The target was a DUF3783 domain-containing protein from Veillonellaceae. Its binding site consisted of an exposed strand and the helices and loops around it.

Target sequence: MAQKTVLAINFTKERLQQLKPLAVLVKAPVRPVGEEEKERTIGQVMGLSPQEIAAIENLKPTAAEVAEEQKETAGDSIVIEEPVTQEAIVLCGFENKDVHTLLDAIRGSRLKSVPLKAMLTPHNISWTVQYMLTELAKEYAYFRQKR

Starting minibinder, 73 residues: QNDDEAELLDEQRFTLTSPNGHTYDGRAVLIRNRRGRTYVYAFYMEDDGRVVLYRQPFSDSPDALDAAIAAVQ

In silico complex, binder last:
Amino acid sequence: MAQKTVLAINFTKERLQQLKPLAVLVKAPVRPVGEEEKERTIGQVMGLSPQEIAAIENLKPTAAEVAEEQKETAGDSIVIEEPVTQEAIVLCGFENKDVHTLLDAIRGSRLKSVPLKAMLTPHNISWTVQYMLTELAKEYAYFRQKR
Amino acid sequence: QNDDEAELLDEQRFTLTSPNGHTYDGRAVLIRNRRGRTYVYAFYMEDDGRVVLYRQPFSDSPDALDAAIAAVQ
Repeated sequence: MAQKTVLAINFTKERLQQLKPLAVLVKAPVRPVGEEEKERTIGQVMGLSPQEIAAIENLKPTAAEVAEEQKETAGDSIVIEEPVTQEAIVLCGFENKDVHTLLDAIRGSRLKSVPLKAMLTPHNISWTVQYMLTELAKEYAYFRQKR
Repeated sequence: QNDDEAELLDEQRFTLTSPNGHTYDGRAVLIRNRRGRTYVYAFYMEDDGRVVLYRQPFSDSPDALDAAIAAVQ
């Protein structure tokens, strides 16, 4: 289905050069995502066909639950300044051991400062990149506030 | 107003250990939104960021947080 891939959102070329060697440890290509792709969905950026995206979306619960998901976040009352320019890493198609290997490598590198890291899920594959960034930033602020 | 905020319904702390022996303090949480829909998360916080490892709709299982913790190990 989805190949193991690291989406690198809002990274500069210099920061990508730091990320790519770490991703080699887990045999994952790095797919950079910049300003020109912020309105594309995660699935489109991954290069999935419309049929593949639909199949993944059909793993979701009812249509009512999908619509409600898009309106909700743990940080609903938190205002995030847009556009979100924070760096983000989205891990696609990983097994847990590789996730932990990569995250450990990132923590030991200059990339430990990347604030937003998340897994691709059936619930977020149809989010646009910008919507994903906004939701991750809201959730981060909420949980940081509620530590 | 407070009545419009999502609610934290439950939380379990857990430890995640990397292959190199580093440990991370994780949280598994049950969050209910304003419309009553509930989600299970598992994540950990870093000084500079947050790593979301798991997010699923809640299925009323009494083991939902334990399952999330197990899924991310």

The binder's fourth strand paired with the target's backbone at Pro115, Lys117 and Met119. All structures and effects on binding were computed, not measured.

## Mutant 1: Val52

Arginine in place of Val52 was predicted to diminish binding greatly. Valine had sat in the paired strand, against the target's Ala118. The mutant could not be placed reliably on the target, so its contacts offered no explanation.

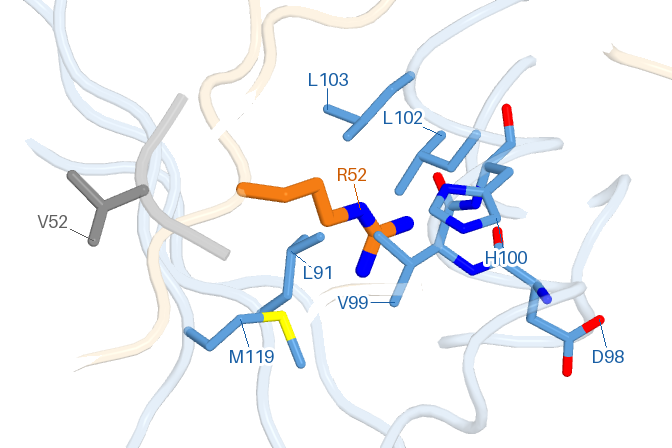
Arginine (orange) in place of Val52 (gray), overlaid on the earlier pose, with target residues (blue) including Val99, Leu103 and Met119. Each close-up shows one of several predicted models, with close polar atoms joined by dashes; the description keeps to bonds found in a majority of the models.

## Mutant 2: Arg50 and Leu53

Tyrosine in place of Arg50, with phenylalanine in place of Leu53, was predicted to boost binding greatly. Tyr50 preserved the strand pairing and the packing against the target's Tyr140 and Phe143, while exchanging a salt bridge to Glu139 for a hydrogen bond. Where leucine had only grazed the target, Phe53 rested against Val99, His100, Leu103 and Met119. Both rings plausibly suited these largely nonpolar patches, though neither was tested alone. This mutant became the working design.

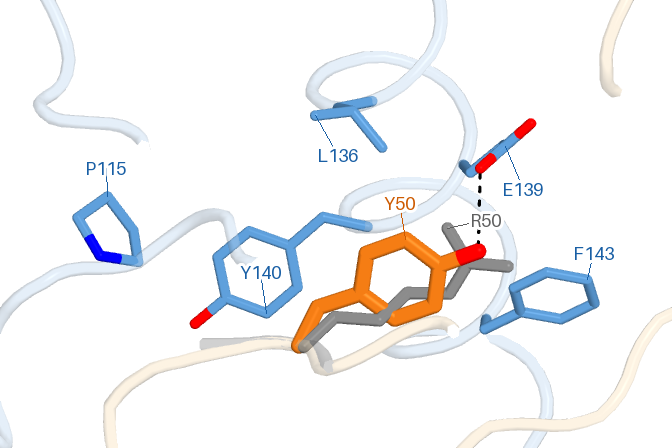
Tyrosine in place of Arg50, with the target's Pro115, Glu139, Tyr140 and Phe143.

## Mutant 3: Arg37 and Phe43

With histidine in place of Arg37 and leucine in place of Phe43, the predicted effect was negative. On the third strand, His37 lost arginine's salt bridge to the target's Glu72, as expected of a shorter, mostly neutral side chain. Leu43 still met the target's Phe143, but could have shared the cost.

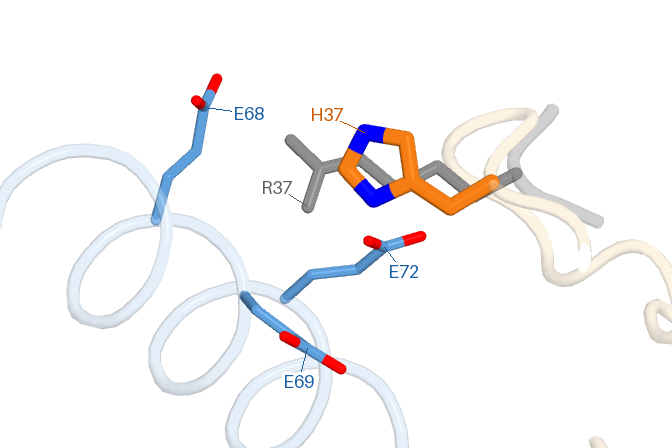
Histidine in place of Arg37, with the target's Glu68, Glu69 and Glu72.

## Mutant 4: Glu7 and Arg27

A mutant with glutamine in place of Glu7 and phenylalanine in place of Arg27 was far less likely to bind, by the model. Position 7 remained marginal to the interface. On the second strand, Arg27 had donated a hydrogen bond to the target's Lys146 backbone, which phenylalanine could not do, making that swap the likelier cause.

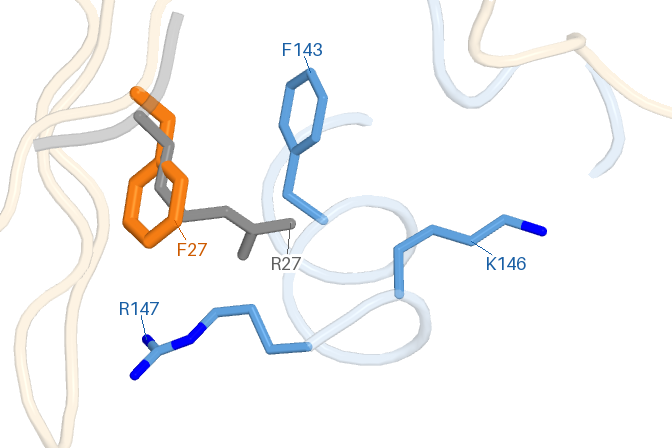
Phenylalanine in place of Arg27, with the target's Phe143, Lys146 and Arg147.

## Mutant 5: Ala71

Threonine in place of Ala71 left predicted binding about the same. This helix position hydrogen-bonded to the target's Asn96 through its backbone, which either residue could supply.

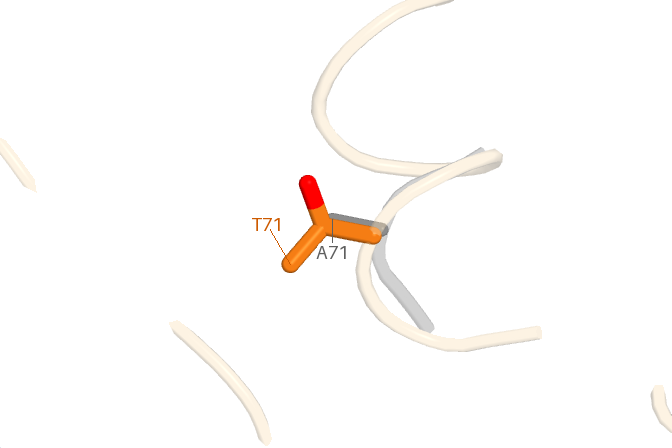
Threonine in place of Ala71, with no target residue near enough to draw.

## Mutant 6: Ala6 and Ala71

The predicted effect of threonine in place of Ala6 and proline in place of Ala71 was neutral. Loop position 6 still lay against the target's Tyr142. Proline lost the bond to the target's Asn96, suggesting that it was dispensable.

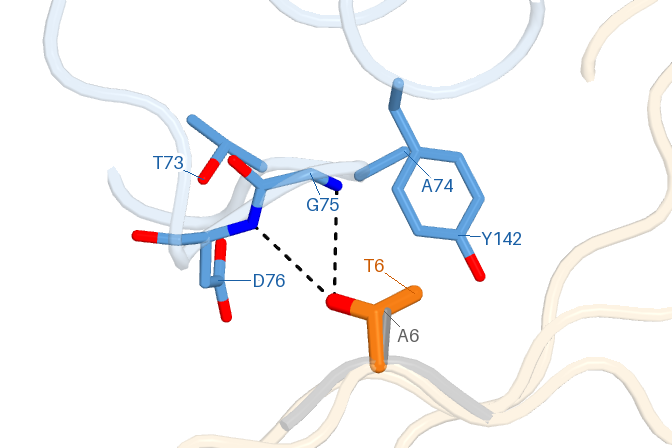
Threonine in place of Ala6, with target residues including Ala74 and Tyr142.

## Mutant 7: Gly49

Valine in place of Gly49 made little difference to predicted binding. A backbone hydrogen bond from the fourth strand to the target's Tyr140 disappeared, and the added side chain only brushed its surroundings.

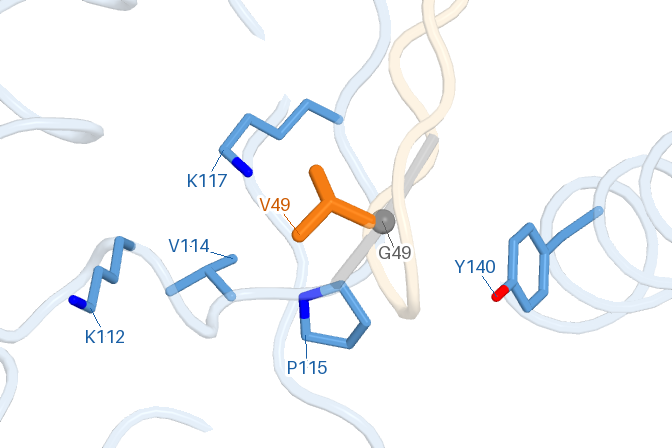
Valine in place of Gly49, with the target's Val114, Pro115, Lys117 and Tyr140.

## Mutant 8: Phe43

With tyrosine in place of Phe43, the design was about as likely to bind, by the model. Either ring lay against the target's Phe143, and the added hydroxyl found no partner on the target.

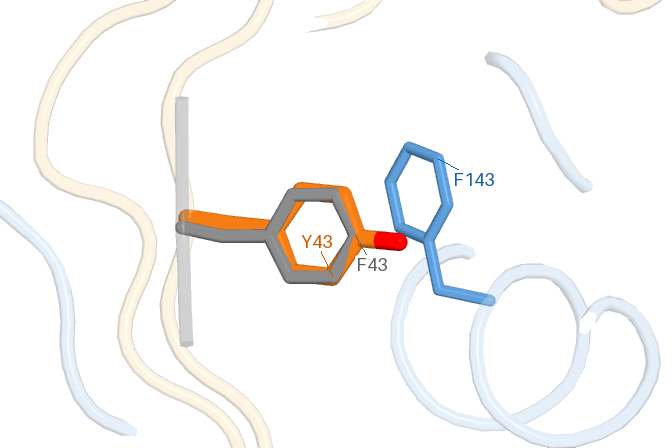
Tyrosine in place of Phe43, with the target's Phe143.

## Mutant 9: Phe43 and Arg55

Valine in place of Phe43, with glycine in place of Arg55, had a strongly negative predicted effect. Val43 still reached the target's Phe143. Glycine, however, gave up salt bridges to the target's Glu69 and Glu139, a hydrogen bond to His123 and packing against Trp127. Those losses probably dominated, and glycine may also have loosened the fourth strand.

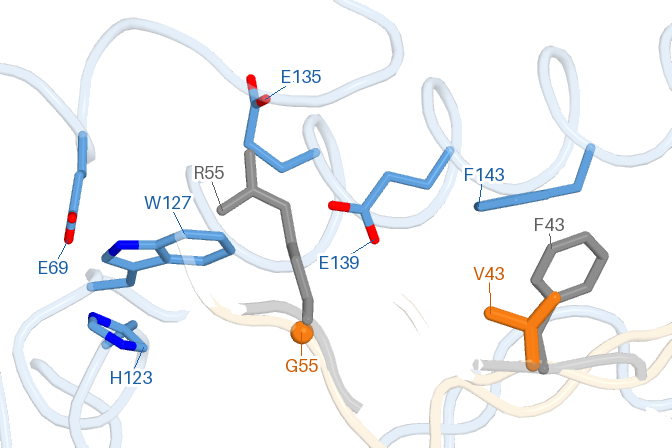
Glycine in place of Arg55 and valine in place of Phe43, with the target's Glu69, Trp127, Glu139 and Phe143.

## Mutant 10: Tyr50 and Val51

Proline in place of Tyr50 and phenylalanine in place of Val51 were together predicted to diminish binding. Phe51 reached more of the target's nonpolar surface, including Leu91, Val99 and Met119. Proline, which lacks a backbone NH, lost the pairing with the target's Pro115 and Lys117, along with tyrosine's bond to Glu139. The extra packing apparently could not compensate.

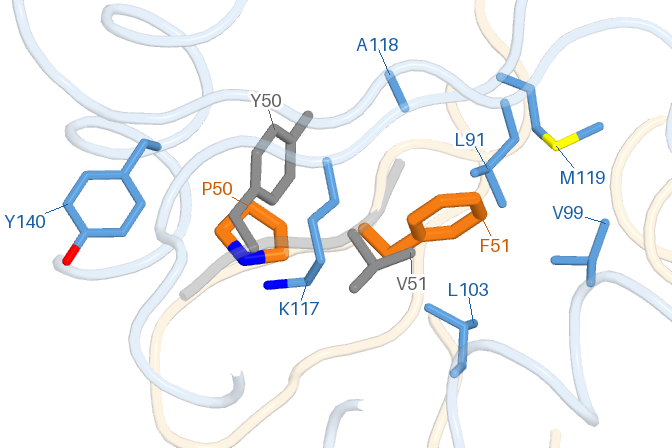
Proline in place of Tyr50 and phenylalanine in place of Val51, with the target's Leu103, Lys117, Met119 and Tyr140.

## Mutant 11: Tyr50 and Val52

Phenylalanine in place of Tyr50, with tyrosine in place of Val52, made binding far less likely, by the model. Phe50 lost the hydrogen bond to the target's Glu139 and the contact with Phe143. Tyr52 reached the target's Leu136 but no longer paired with Lys117 and Met119. Either swap could have been responsible.

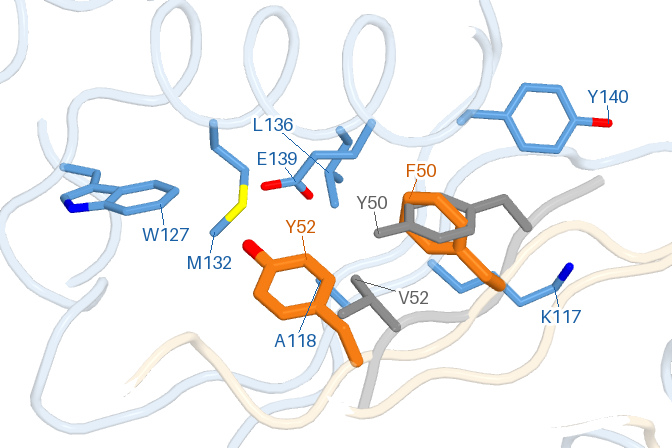
Phenylalanine in place of Tyr50 and tyrosine in place of Val52, with the target's Lys117, Leu136 and Glu139.

## Mutant 12: Arg55

Lysine in place of Arg55 was predicted to leave binding essentially unchanged. It formed salt bridges with the target's Glu135 and Glu139, suggesting that positive charge mattered more than arginine's particular contacts.

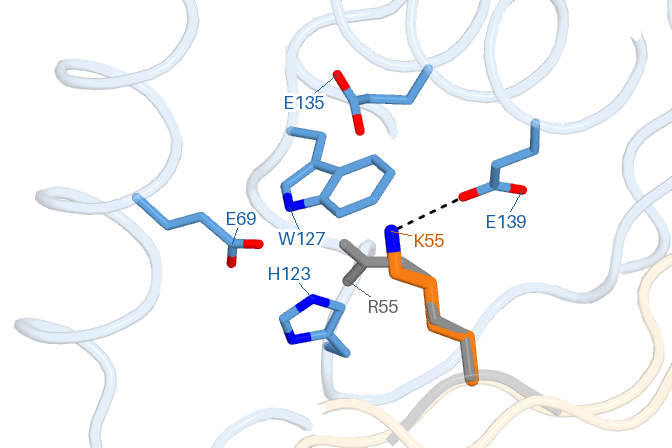
Lysine in place of Arg55, with the target's Glu69, Glu135 and Glu139.

## Mutant 13: Tyr50 and Arg55

For proline in place of Tyr50 and tyrosine in place of Arg55, the predicted effect was strongly negative. No dependable model of the complex emerged. Removing both a strand-pairing NH and a charge facing the target's glutamates was a plausible but unconfirmed cause.

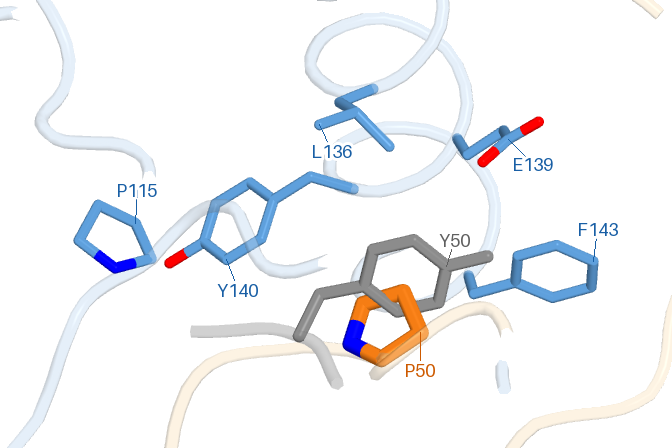
Proline in place of Tyr50, with the target's Pro115, Glu139 and Tyr140.

## Mutant 14: Arg35 and Phe53

Glutamate in place of Arg35, with isoleucine in place of Phe53, scarcely altered predicted binding. Loop position 35 lost its salt bridge to the target's Glu72, and Ile53 only skimmed the target's His100 and Met119. The contacts did not explain this tolerance, but it hinted that Tyr50 had contributed more than Phe53 to the earlier gain.

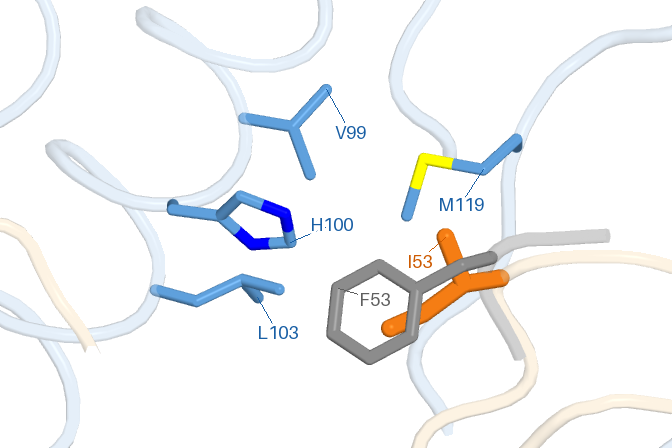
Isoleucine in place of Phe53, with the target's Val99, His100, Leu103 and Met119.

## Mutant 15: Val52

Arginine in place of Val52, now made in the working design from mutant 2, was predicted to boost binding. Arg52 kept the backbone bonds to the target's Lys117 and Met119, while its long side chain lay against Trp127 and Leu136 and formed a salt bridge with Glu139. The reversal from mutant 1 suggested that Tyr50, Phe53 or both helped seat the strand so that arginine could fit. This mutant became the working design.

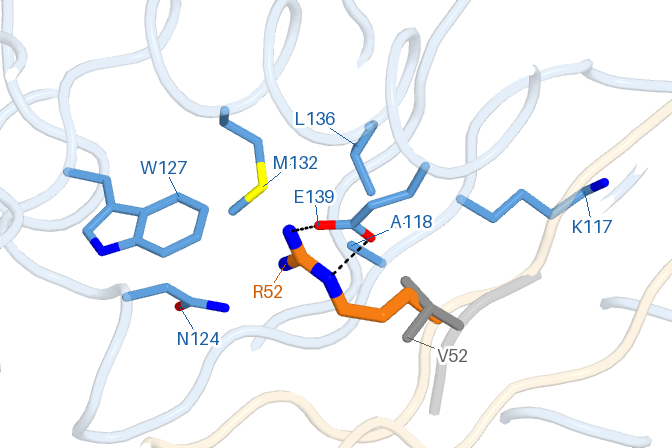
Arginine in place of Val52, with the target's Lys117, Trp127, Leu136 and Glu139.

## Mutant 16: Ala6 and Arg55

With proline in place of Ala6 and phenylalanine in place of Arg55, the design was less likely to bind, by the model. Pro6 gained contacts with the target's Ala74, Ser77 and Tyr142. Phe55 lay against the target's His123 and Trp127 but forfeited salt bridges to Glu135 and Glu139, again pointing to the value of charge there.

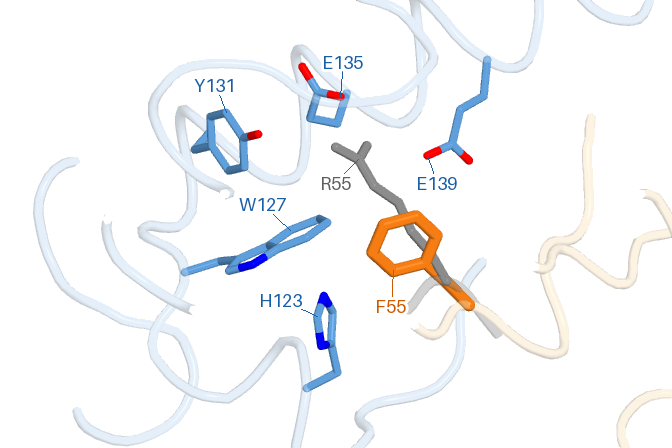
Phenylalanine in place of Arg55, with the target's His123, Trp127, Glu135 and Glu139.

## What the predictions favored

The best design was mutant 15, carrying Tyr50, Arg52 and Phe53. Its interface was modelled with confidence, and it was predicted to be far more likely to bind than the starting design.

Final sequence: QNDDEAELLDEQRFTLTSPNGHTYDGRAVLIRNRRGRTYVYAFYMEDDGYVRFYRQPFSDSPDALDAAIAAVQ

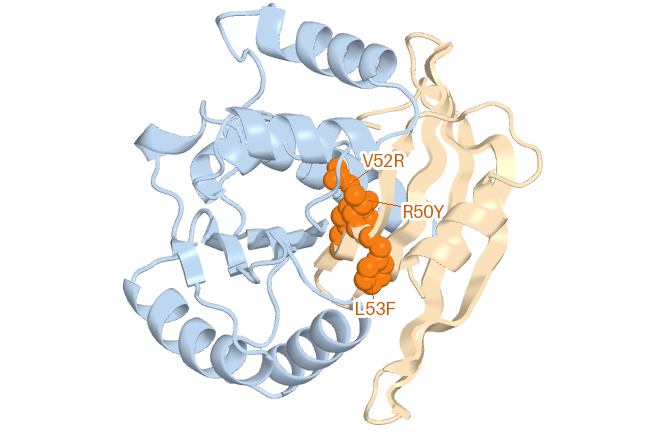
The final complex, with the target pale blue, the binder pale orange and the changed side chains as orange spheres.

The predictions favored a fourth strand paired with the target's backbone through binder positions 50 and 52. Tyrosine at 50 combined aromatic packing with a hydrogen bond, while arginine at 52 helped only in the design carrying Tyr50 and Phe53. Nonpolar residues at 51 and 53 covered the patch around the target's Leu103. Positive charge suited the target's glutamates, with arginine or lysine at binder position 55 and probably arginine at 37. The binder's Arg27 also appeared worth keeping.

The changes to avoid, although each was tested only alongside another swap, were proline at 50, phenylalanine at 50 combined with tyrosine at 52, and uncharged residues at 55. In the model, added packing did not make up for losing the strand pairing at 50 or the charge at 55.